Mutating a minibinder against a Desulfomicrobium response regulator

The target is a response regulator receiver domain-containing protein from Desulfomicrobium: MAKILIADDSLFQRLVLSKIVKAQQYDFIEAKNGLEALDILRSHKPDLALLDLNMPELSGLEVLEAASQEGLETDIVVITADIQETTRERCFALGARKILSKPPKEQEVLDALNQLISKN

The starting design is a minibinder of 74 residues: SSSSSRIRRAMRRILYLLIERVYERMEEEQEAAERGENPEERKAAVRRYYRRGQMLGRAYERLEKEEEEELLSQ

Predicted complex (target, then binder):
């Protein structure tokens, strides 16, 4: 059973994403800030991460950068309200696999899950 | 202090039910937009429900933090 990291400091956003993830019969683990997210990436090695950029302690960009520098294997999908092209380019340069806008459409999240999680 | 704790728990339950309803309304608007039913108006509604959900979520978490602080003071 795949395990998805949901990293966002908003209860509502985590609820939105968790309902989508559970409907796909995946398990999930939540992080409320960037330090928690990075710790989970290191210790639990989830199959995919849904990562907000605007988090306390460490920003999502800082989490992405640390994951890239450490060679962490989890694929990361960024979900952000920030629509600036420079931010998008930075995320892709740091290894983000996809970037979705907030509020995310359910189908966009499902498409990312289906594309990036290998069926075993 | 115990009545204060009971009140905060009751408020958190009410907030969570409201959060669930906001999510349901947002989902309905998103589905209607995807079917082409007044898509620009429906997308605007999705954004309003999303903002409302965020606000309710912050209120819930504030009460949760207050409960934690009260327990630590005991």
């Amino acid at each position: 059973m795949a395990k998805i990291l949901i990293a966002d400091d908003s209860l509502f956003q985590r609820l939105v994403l968790s309902k989508i993830v559970k409907a796909q019969q995946y398990d999930f683990i939540e992080a409320k800030n960037g330090l928690e997210a990075l710790d989970i990436l290191r210790s639990h090695k989830p199959d995919l991460a849904l990562l907000d950029l605007n988090m306390p302690e460490l920003s999502g960009l800082e989490v992405l950068e640390a994951a890239s520098q450490e060679g962490l294997e989890t694929d990361i999908v960024v979900i952000t309200a920030d629509i600036q092209e420079t931010t998008r380019e930075r995320c892709f340069a740091l290894g983000a696999r996809k970037i979705l806008s907030k509020p995310p459409k359910e189908q966009e999240v499902l498409d990312a899950l289906n594309q990036l999680i290998s069926k075993n | 202090s115990s009545s204060s704790s009971r009140i905060r728990r009751a408020m958190r339950r009410i907030l969570y039910l409201l959060i669930e309803r906001v999510y349901e309304r947002m989902e309905e608007e998103q589905e209607a937009a995807e079917r082409g039913e007044n898509p620009e108006e429906r997308k605007a509604a999705v954004r309003r429900y999303y903002r409302r959900g965020q606000m309710l979520g912050r209120a819930y978490e504030r009460l949760e933090k207050e409960e934690e602080e009260e327990l630590l003071s005991q």

The site is a helical stretch of the target, where Leu11, Phe12, Leu15 and Val16 form a hydrophobic patch bordered by Ser10, Gln13, Arg14 and Lys19, with Lys102 and Pro103 nearby. The binder's first helix meets the patch with Tyr16, Ile19, Val22, Tyr23 and Met26, and its second brings Tyr50, Gln54, Tyr60 and Glu61 to the site.

All structures and outcomes here are model predictions, with no experiment behind them. Each variant mutates the incumbent, the best binder so far, and is compared with it.

The first variant, Glu20Gly/Tyr23Ser, is predicted to leave binding about the same. Glycine gives up a salt bridge to target Lys19, and where tyrosine covers target Phe12, Leu15, Val16 and Lys19, serine reaches only Phe12. Binder Glu27 takes over the salt bridge and binder Met26 meets target Val16, which may offset the losses. The starting design remains the incumbent.

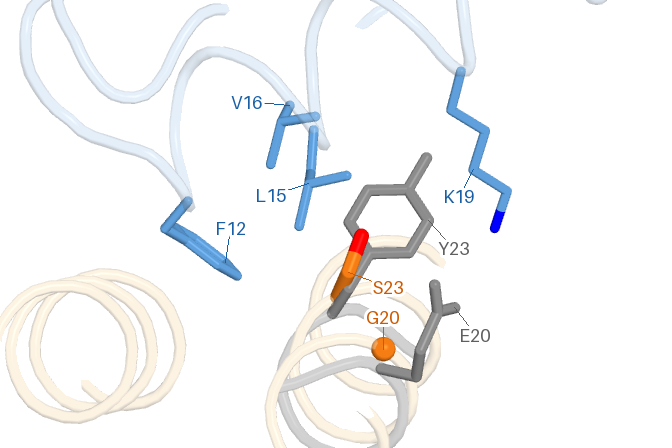
Glu20Gly/Tyr23Ser beside target Phe12, Leu15, Val16 and Lys19, with old side chains in gray, new ones in orange and target residues in blue. Dashes in these pictures mark polar contacts in a single prediction; a bond that most other predictions lack is treated as absent in the text.

Arg47His is expected to make little difference. In the second helix, arginine has no lasting contact with the target, whereas histidine rests against target Pro103. An added contact need not make a better design, and the mutation is not kept.

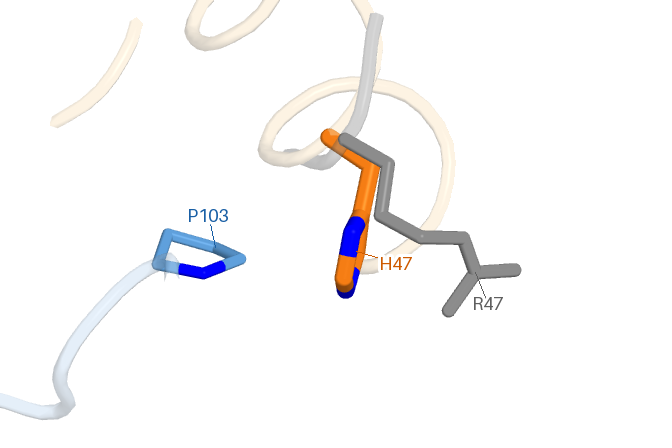
Arg47His with target Pro103.

Tyr23Phe/Pro39Val is predicted to impair binding. Phenylalanine touches the same target residues as tyrosine, and binder position 39 stays off the interface. Elsewhere, binder Tyr16 leaves target Leu15 and binder Glu20 loses its salt bridge, while binder Glu64 gains one with target Lys32. The losses may outweigh the gain, but this pair cannot show which mutation is responsible.

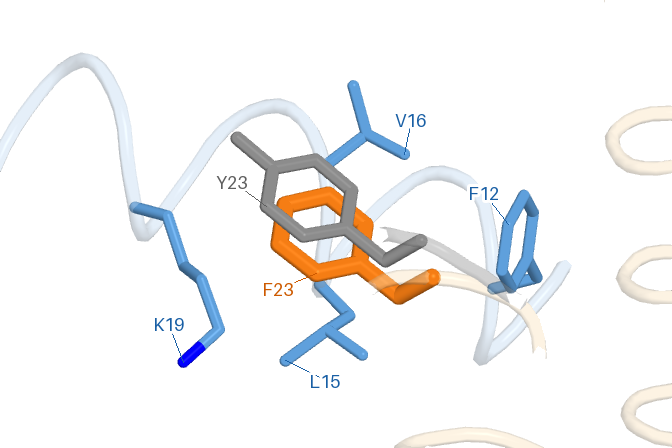
Tyr23Phe with target Phe12, Leu15, Val16 and Lys19.

Tyr50Glu is expected to hurt. The tyrosine lies against target Phe12, Gln13, Lys102 and Pro103 and forms a hydrogen bond with Gln13. Glutamate retains only the Pro103 contact. A broad aromatic ring probably spans these two segments of the target in a way that a smaller, charged side chain cannot.

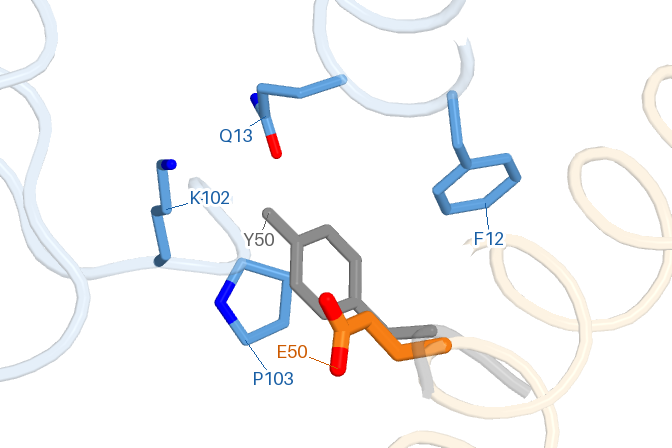
Tyr50Glu among target Phe12, Gln13, Lys102 and Pro103.

On its own, Tyr23Phe is predicted to impair binding severely. The ring still meets target Val16 and Lys19 but loses Phe12 and Leu15. Reduced cover of the hydrophobic patch may contribute, although no hydrogen bond to the target explains why removing a hydroxyl should cost so much.

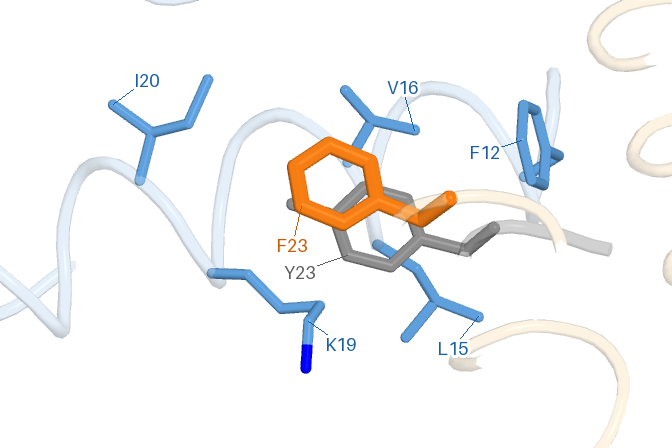
Tyr23Phe beside target Phe12, Leu15, Val16, Lys19 and Ile20.

The pair Tyr23Phe/Tyr60His is expected to hurt a great deal. Both new rings keep their predecessors' partners, with histidine still on target Leu11. However, binder Tyr16 moves from target Leu15 to Leu11, and binder Glu20 parts from target Lys19. Similar losses accompany the milder Tyr23Phe/Pro39Val, so they do not account for the size of this setback.

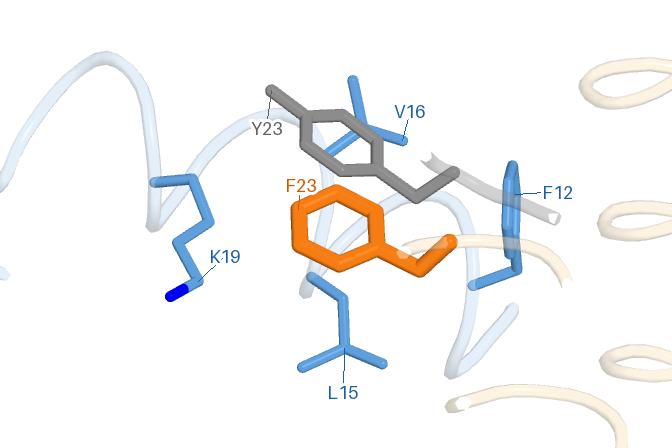
Tyr23Phe near target Phe12, Leu15, Val16 and Lys19.

Glu61Gln is predicted to improve binding, and this variant becomes the incumbent. Glutamate leans on target Leu11 and forms a salt bridge with target Arg14. Glutamine keeps the packing and trades the bridge for hydrogen bonds to the backbone of target Asp9 and Leu11, while binder Glu64 pairs with target Lys32. Unlike a carboxylate, an amide can donate hydrogen bonds, and it costs less to remove from water, which may suit this edge of the patch.

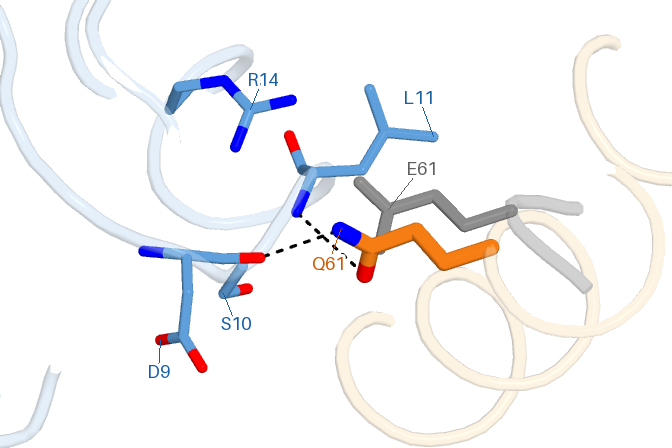
Glu61Gln with target Asp9, Ser10, Leu11 and Arg14.

Made on that incumbent, Tyr23Phe/Tyr50His is predicted to impair binding sharply. Phenylalanine loses target Leu15. Histidine keeps target Phe12, Pro103 and the hydrogen bond to Gln13, but no longer nestles against Gln13, and the salt bridge from binder Glu64 disappears. Since Tyr23Phe alone is costly in the starting design, the histidine's share is unclear.

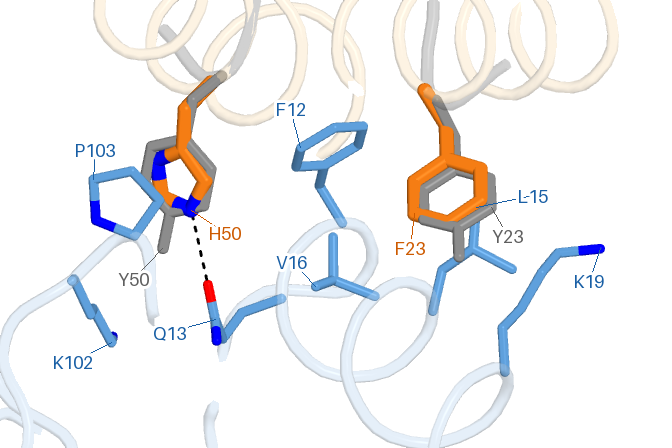
Tyr23Phe/Tyr50His with target Phe12, Gln13, Leu15, Val16, Lys19, Lys102 and Pro103.

Gln54Met is expected to hurt. Glutamine forms a hydrogen bond with target Ser10, which methionine replaces with packing against Ser10, Phe12 and Gln13. Binder Gln61 also exchanges its backbone bonds to target Asp9 and Leu11 for contact with target Lys32. The extra packing seems a poor return for disturbing this polar rim.

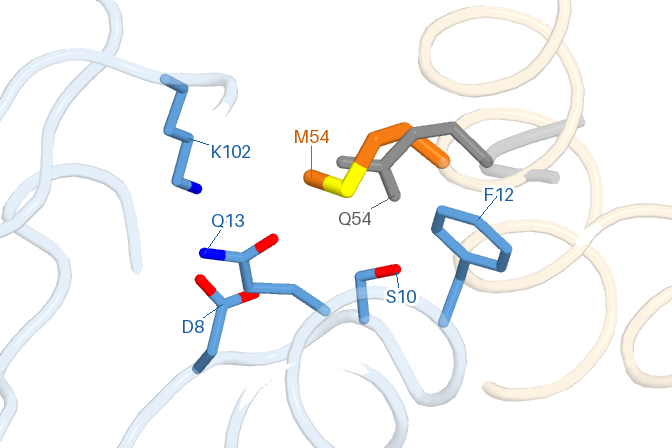
Gln54Met among target Asp8, Ser10, Phe12, Gln13 and Lys102.

Ile19Met/Lys43Glu is expected to help, and both mutations join Glu61Gln in the incumbent. Isoleucine touches only target Phe12, while the longer, flexible methionine reaches Leu11 too. Binder position 43 has no stable target contact before or after, and the salt bridge from binder Glu64 is lost. Wider hydrophobic cover is a plausible cause, but the charge reversal could act at a distance, so neither mutation can take sole credit.

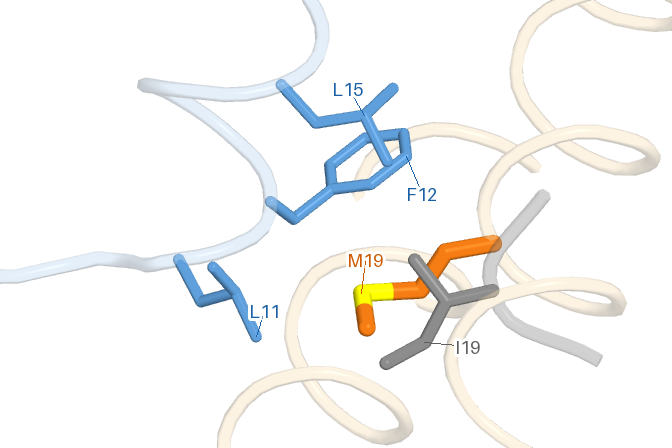
Ile19Met beside target Leu11, Phe12 and Leu15.

Gly53Trp is predicted to impair binding greatly. Glycine only grazes target Phe12, whereas tryptophan presses on Phe12, Gln13 and Val16, and the binder shifts on the target. Binder Tyr16, Met19 and Glu20 lose their respective contacts with target Leu15, Leu11 and Lys19. The lack of a side chain at position 53 probably leaves room for the rest of the interface to settle.

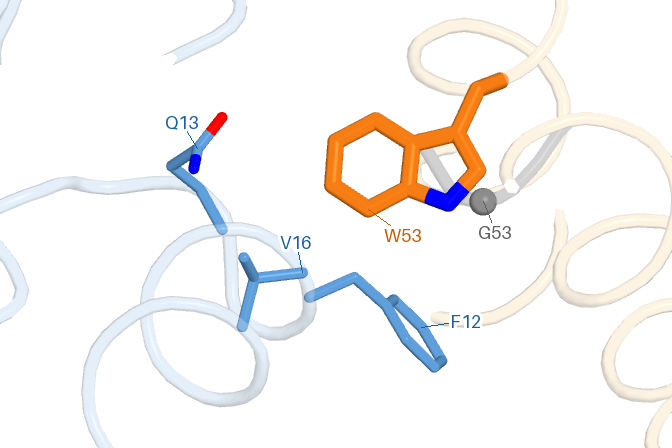
Gly53Trp with target Phe12, Gln13 and Val16.

Together, the mutations in Glu20Arg/Tyr50His are expected to hurt badly. In the incumbent, Glu20 pairs with target Lys19 and Tyr50 spans target Phe12, Gln13, Lys102 and Pro103. The variant cannot be placed reliably on the target, so its contacts are unknown. Repulsion between arginine and lysine, along with a smaller ring at position 50, is only a possible explanation.

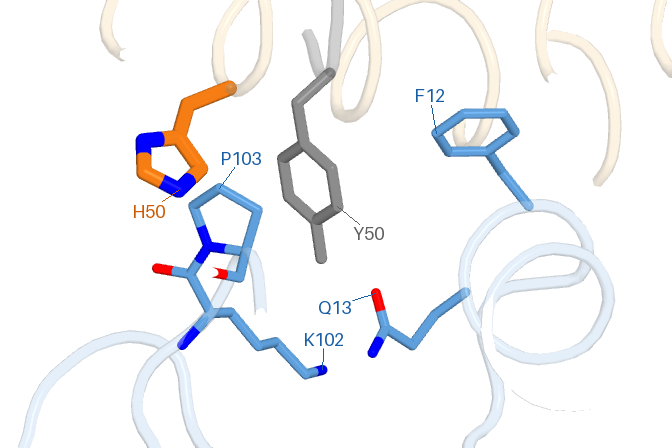
Tyr50His, overlaid on the incumbent's pose, with target Phe12, Gln13, Lys102 and Pro103.

Predicted binding is essentially unchanged by Glu34Arg/Leu63Val. Neither position engages the target consistently in either form, which fits the result. Binder Met26 picks up target Val16 without evident benefit, and the incumbent stands.

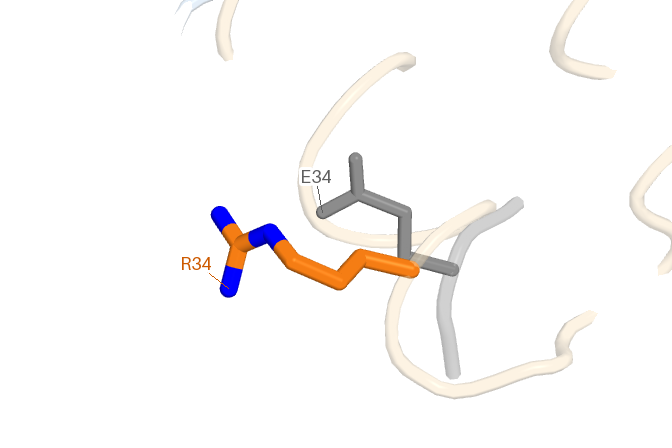
Glu34Arg, with no target residue near enough to be drawn.

Val22Asp/Tyr60Leu is predicted to impair binding. Aspartate loses valine's contact with target Phe12, while leucine stays on target Leu11. Target Leu15 also loses binder Tyr23 and gains binder Met19. Putting a charge beside a hydrophobic ring is a likely cost, though the smaller side chain at position 60 may contribute as well.

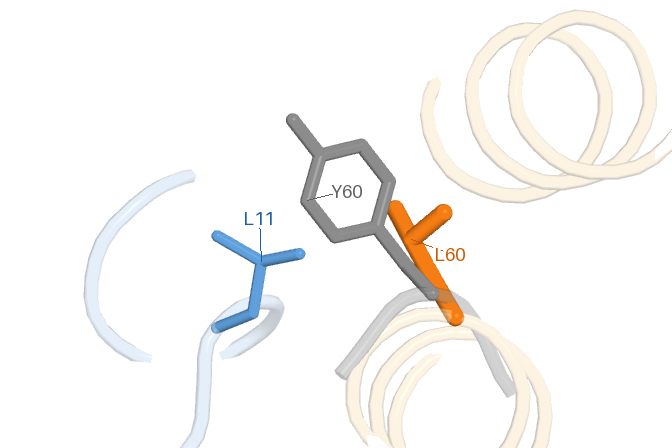
Tyr60Leu with target Leu11.

Tyr23Phe/Glu34Arg is expected neither to help nor to hurt appreciably. Phenylalanine lets go of target Phe12 but holds Leu15, Val16 and Lys19, and the arginine finds no regular partner on the target. The contrast with earlier Tyr23Phe variants could come from Glu34Arg or from the changed incumbent.

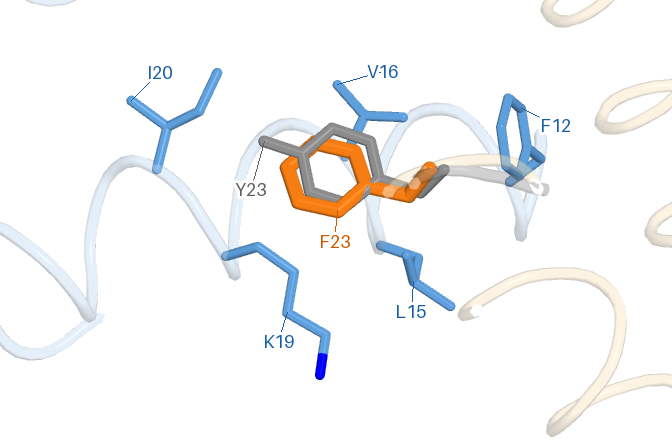
Tyr23Phe with target Phe12, Leu15, Val16, Lys19 and Ile20.

With Tyr23Met/Gln54Ala, predicted binding stays about level. Methionine covers target Phe12, Leu15 and Val16 but not Lys19, and alanine gives up the hydrogen bond to target Ser10 and only brushes Phe12. Meanwhile, binder Met19 reaches target Leu15, and binder Glu27 leaves the like-charged target Glu106 to replace binder Glu20 as the partner of target Lys19. These adjustments may balance the losses. Neither mutation is carried forward.

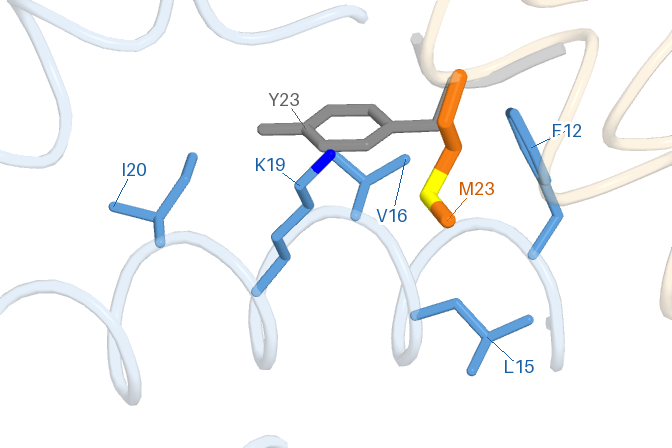
Tyr23Met beside target Phe12, Leu15, Val16, Lys19 and Ile20.

Made alone on the present incumbent, Tyr23Phe is predicted to have little effect. The ring again loses target Phe12 and keeps Leu15, Val16 and Lys19, so this tolerance does not need Glu34Arg. The same mutation is very costly in the starting design, which suggests that the mutations retained since then reduce the reliance on tyrosine. An outcome in one background need not transfer to another. The incumbent keeps Tyr23.

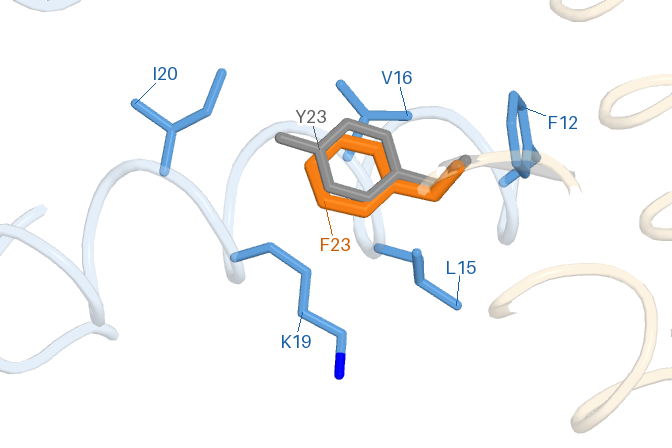
Tyr23Phe near target Phe12, Leu15, Val16, Lys19 and Ile20.

Met19Tyr is expected to hurt severely. Tyrosine keeps target Leu11 and Phe12 and adds Leu15, but binder Tyr16 loses its own contact with that leucine. The rigid, bulky ring may crowd a space to which methionine can adapt.

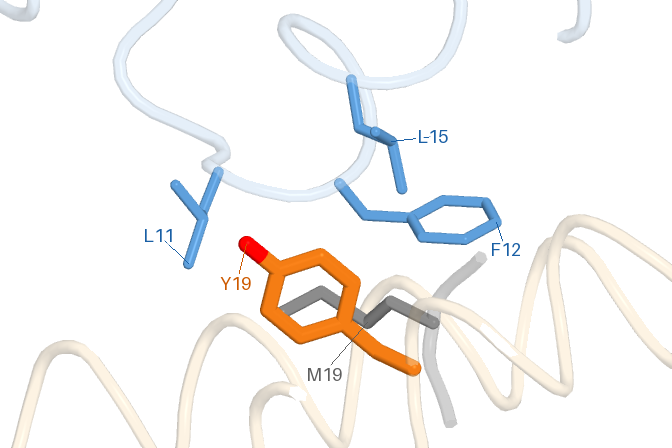
Met19Tyr with target Leu11, Phe12 and Leu15.

Met19Leu is predicted to impair binding. Leucine meets target Leu11 and Phe12 just as methionine does, so the contacts do not explain the difference. Taken with the tyrosine result, it suggests that a flexible, unbranched shape matters here beyond simple hydrophobicity.

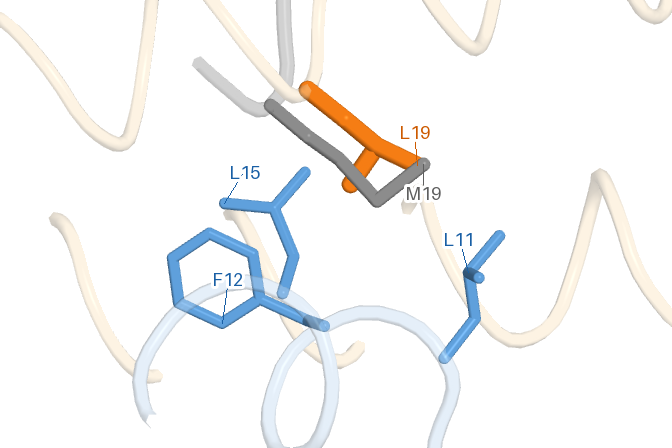
Met19Leu beside target Leu11, Phe12 and Leu15.

The best design overall carries Ile19Met/Lys43Glu/Glu61Gln, has a confidently modelled interface and is predicted to bind far better than the start: SSSSSRIRRAMRRILYLLMERVYERMEEEQEAAERGENPEEREAAVRRYYRRGQMLGRAYQRLEKEEEEELLSQ

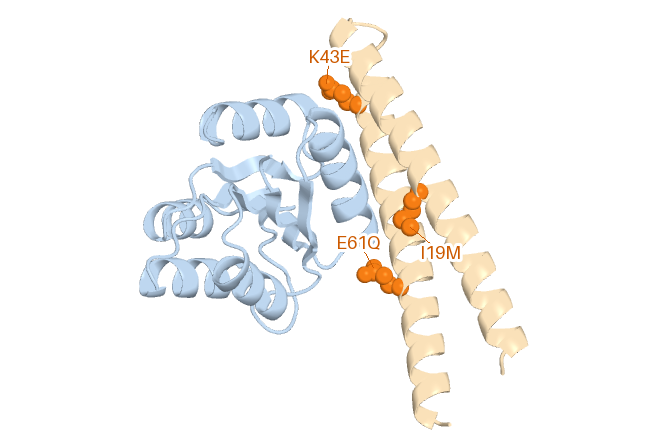
The final complex, with the target in pale blue, the binder in pale orange and the side chains of Ile19Met/Lys43Glu/Glu61Gln as orange spheres.

The predictions favor a binder that surrounds target Phe12 and covers the neighboring Leu11, Leu15 and Val16 with well-fitted nonpolar surfaces. On the binder's first helix, that means methionine at 19 in preference to leucine or tyrosine, supported by Tyr16, Val22 and Met26. Tyrosine is the dependable choice at 23: phenylalanine is tolerated only in the later background, and serine and methionine break even in paired mutations. On the second helix, they favor tyrosine at 50 reaching toward target Gln13 and Pro103, glycine at 53, and Tyr60 on target Leu11, although position 60 is never varied alone.

At the rim, they favor a neutral amide at binder position 61 that can bond to the backbone around target Asp9. Binder Gln54 suits target Ser10, and an acidic partner for target Lys19 is present at binder position 20 or 27 in the designs that hold up, though neither Gln54 nor Glu20 is indispensable. Binder Glu43 is retained without a demonstrated role. The changes to avoid are a bulky ring at 19 or 53, glutamate at 50, methionine at 54 and, on the weaker evidence of paired mutations, aspartate at 22 or arginine at 20. Added contacts tend not to pay when they pull neighboring binder residues away from their own partners.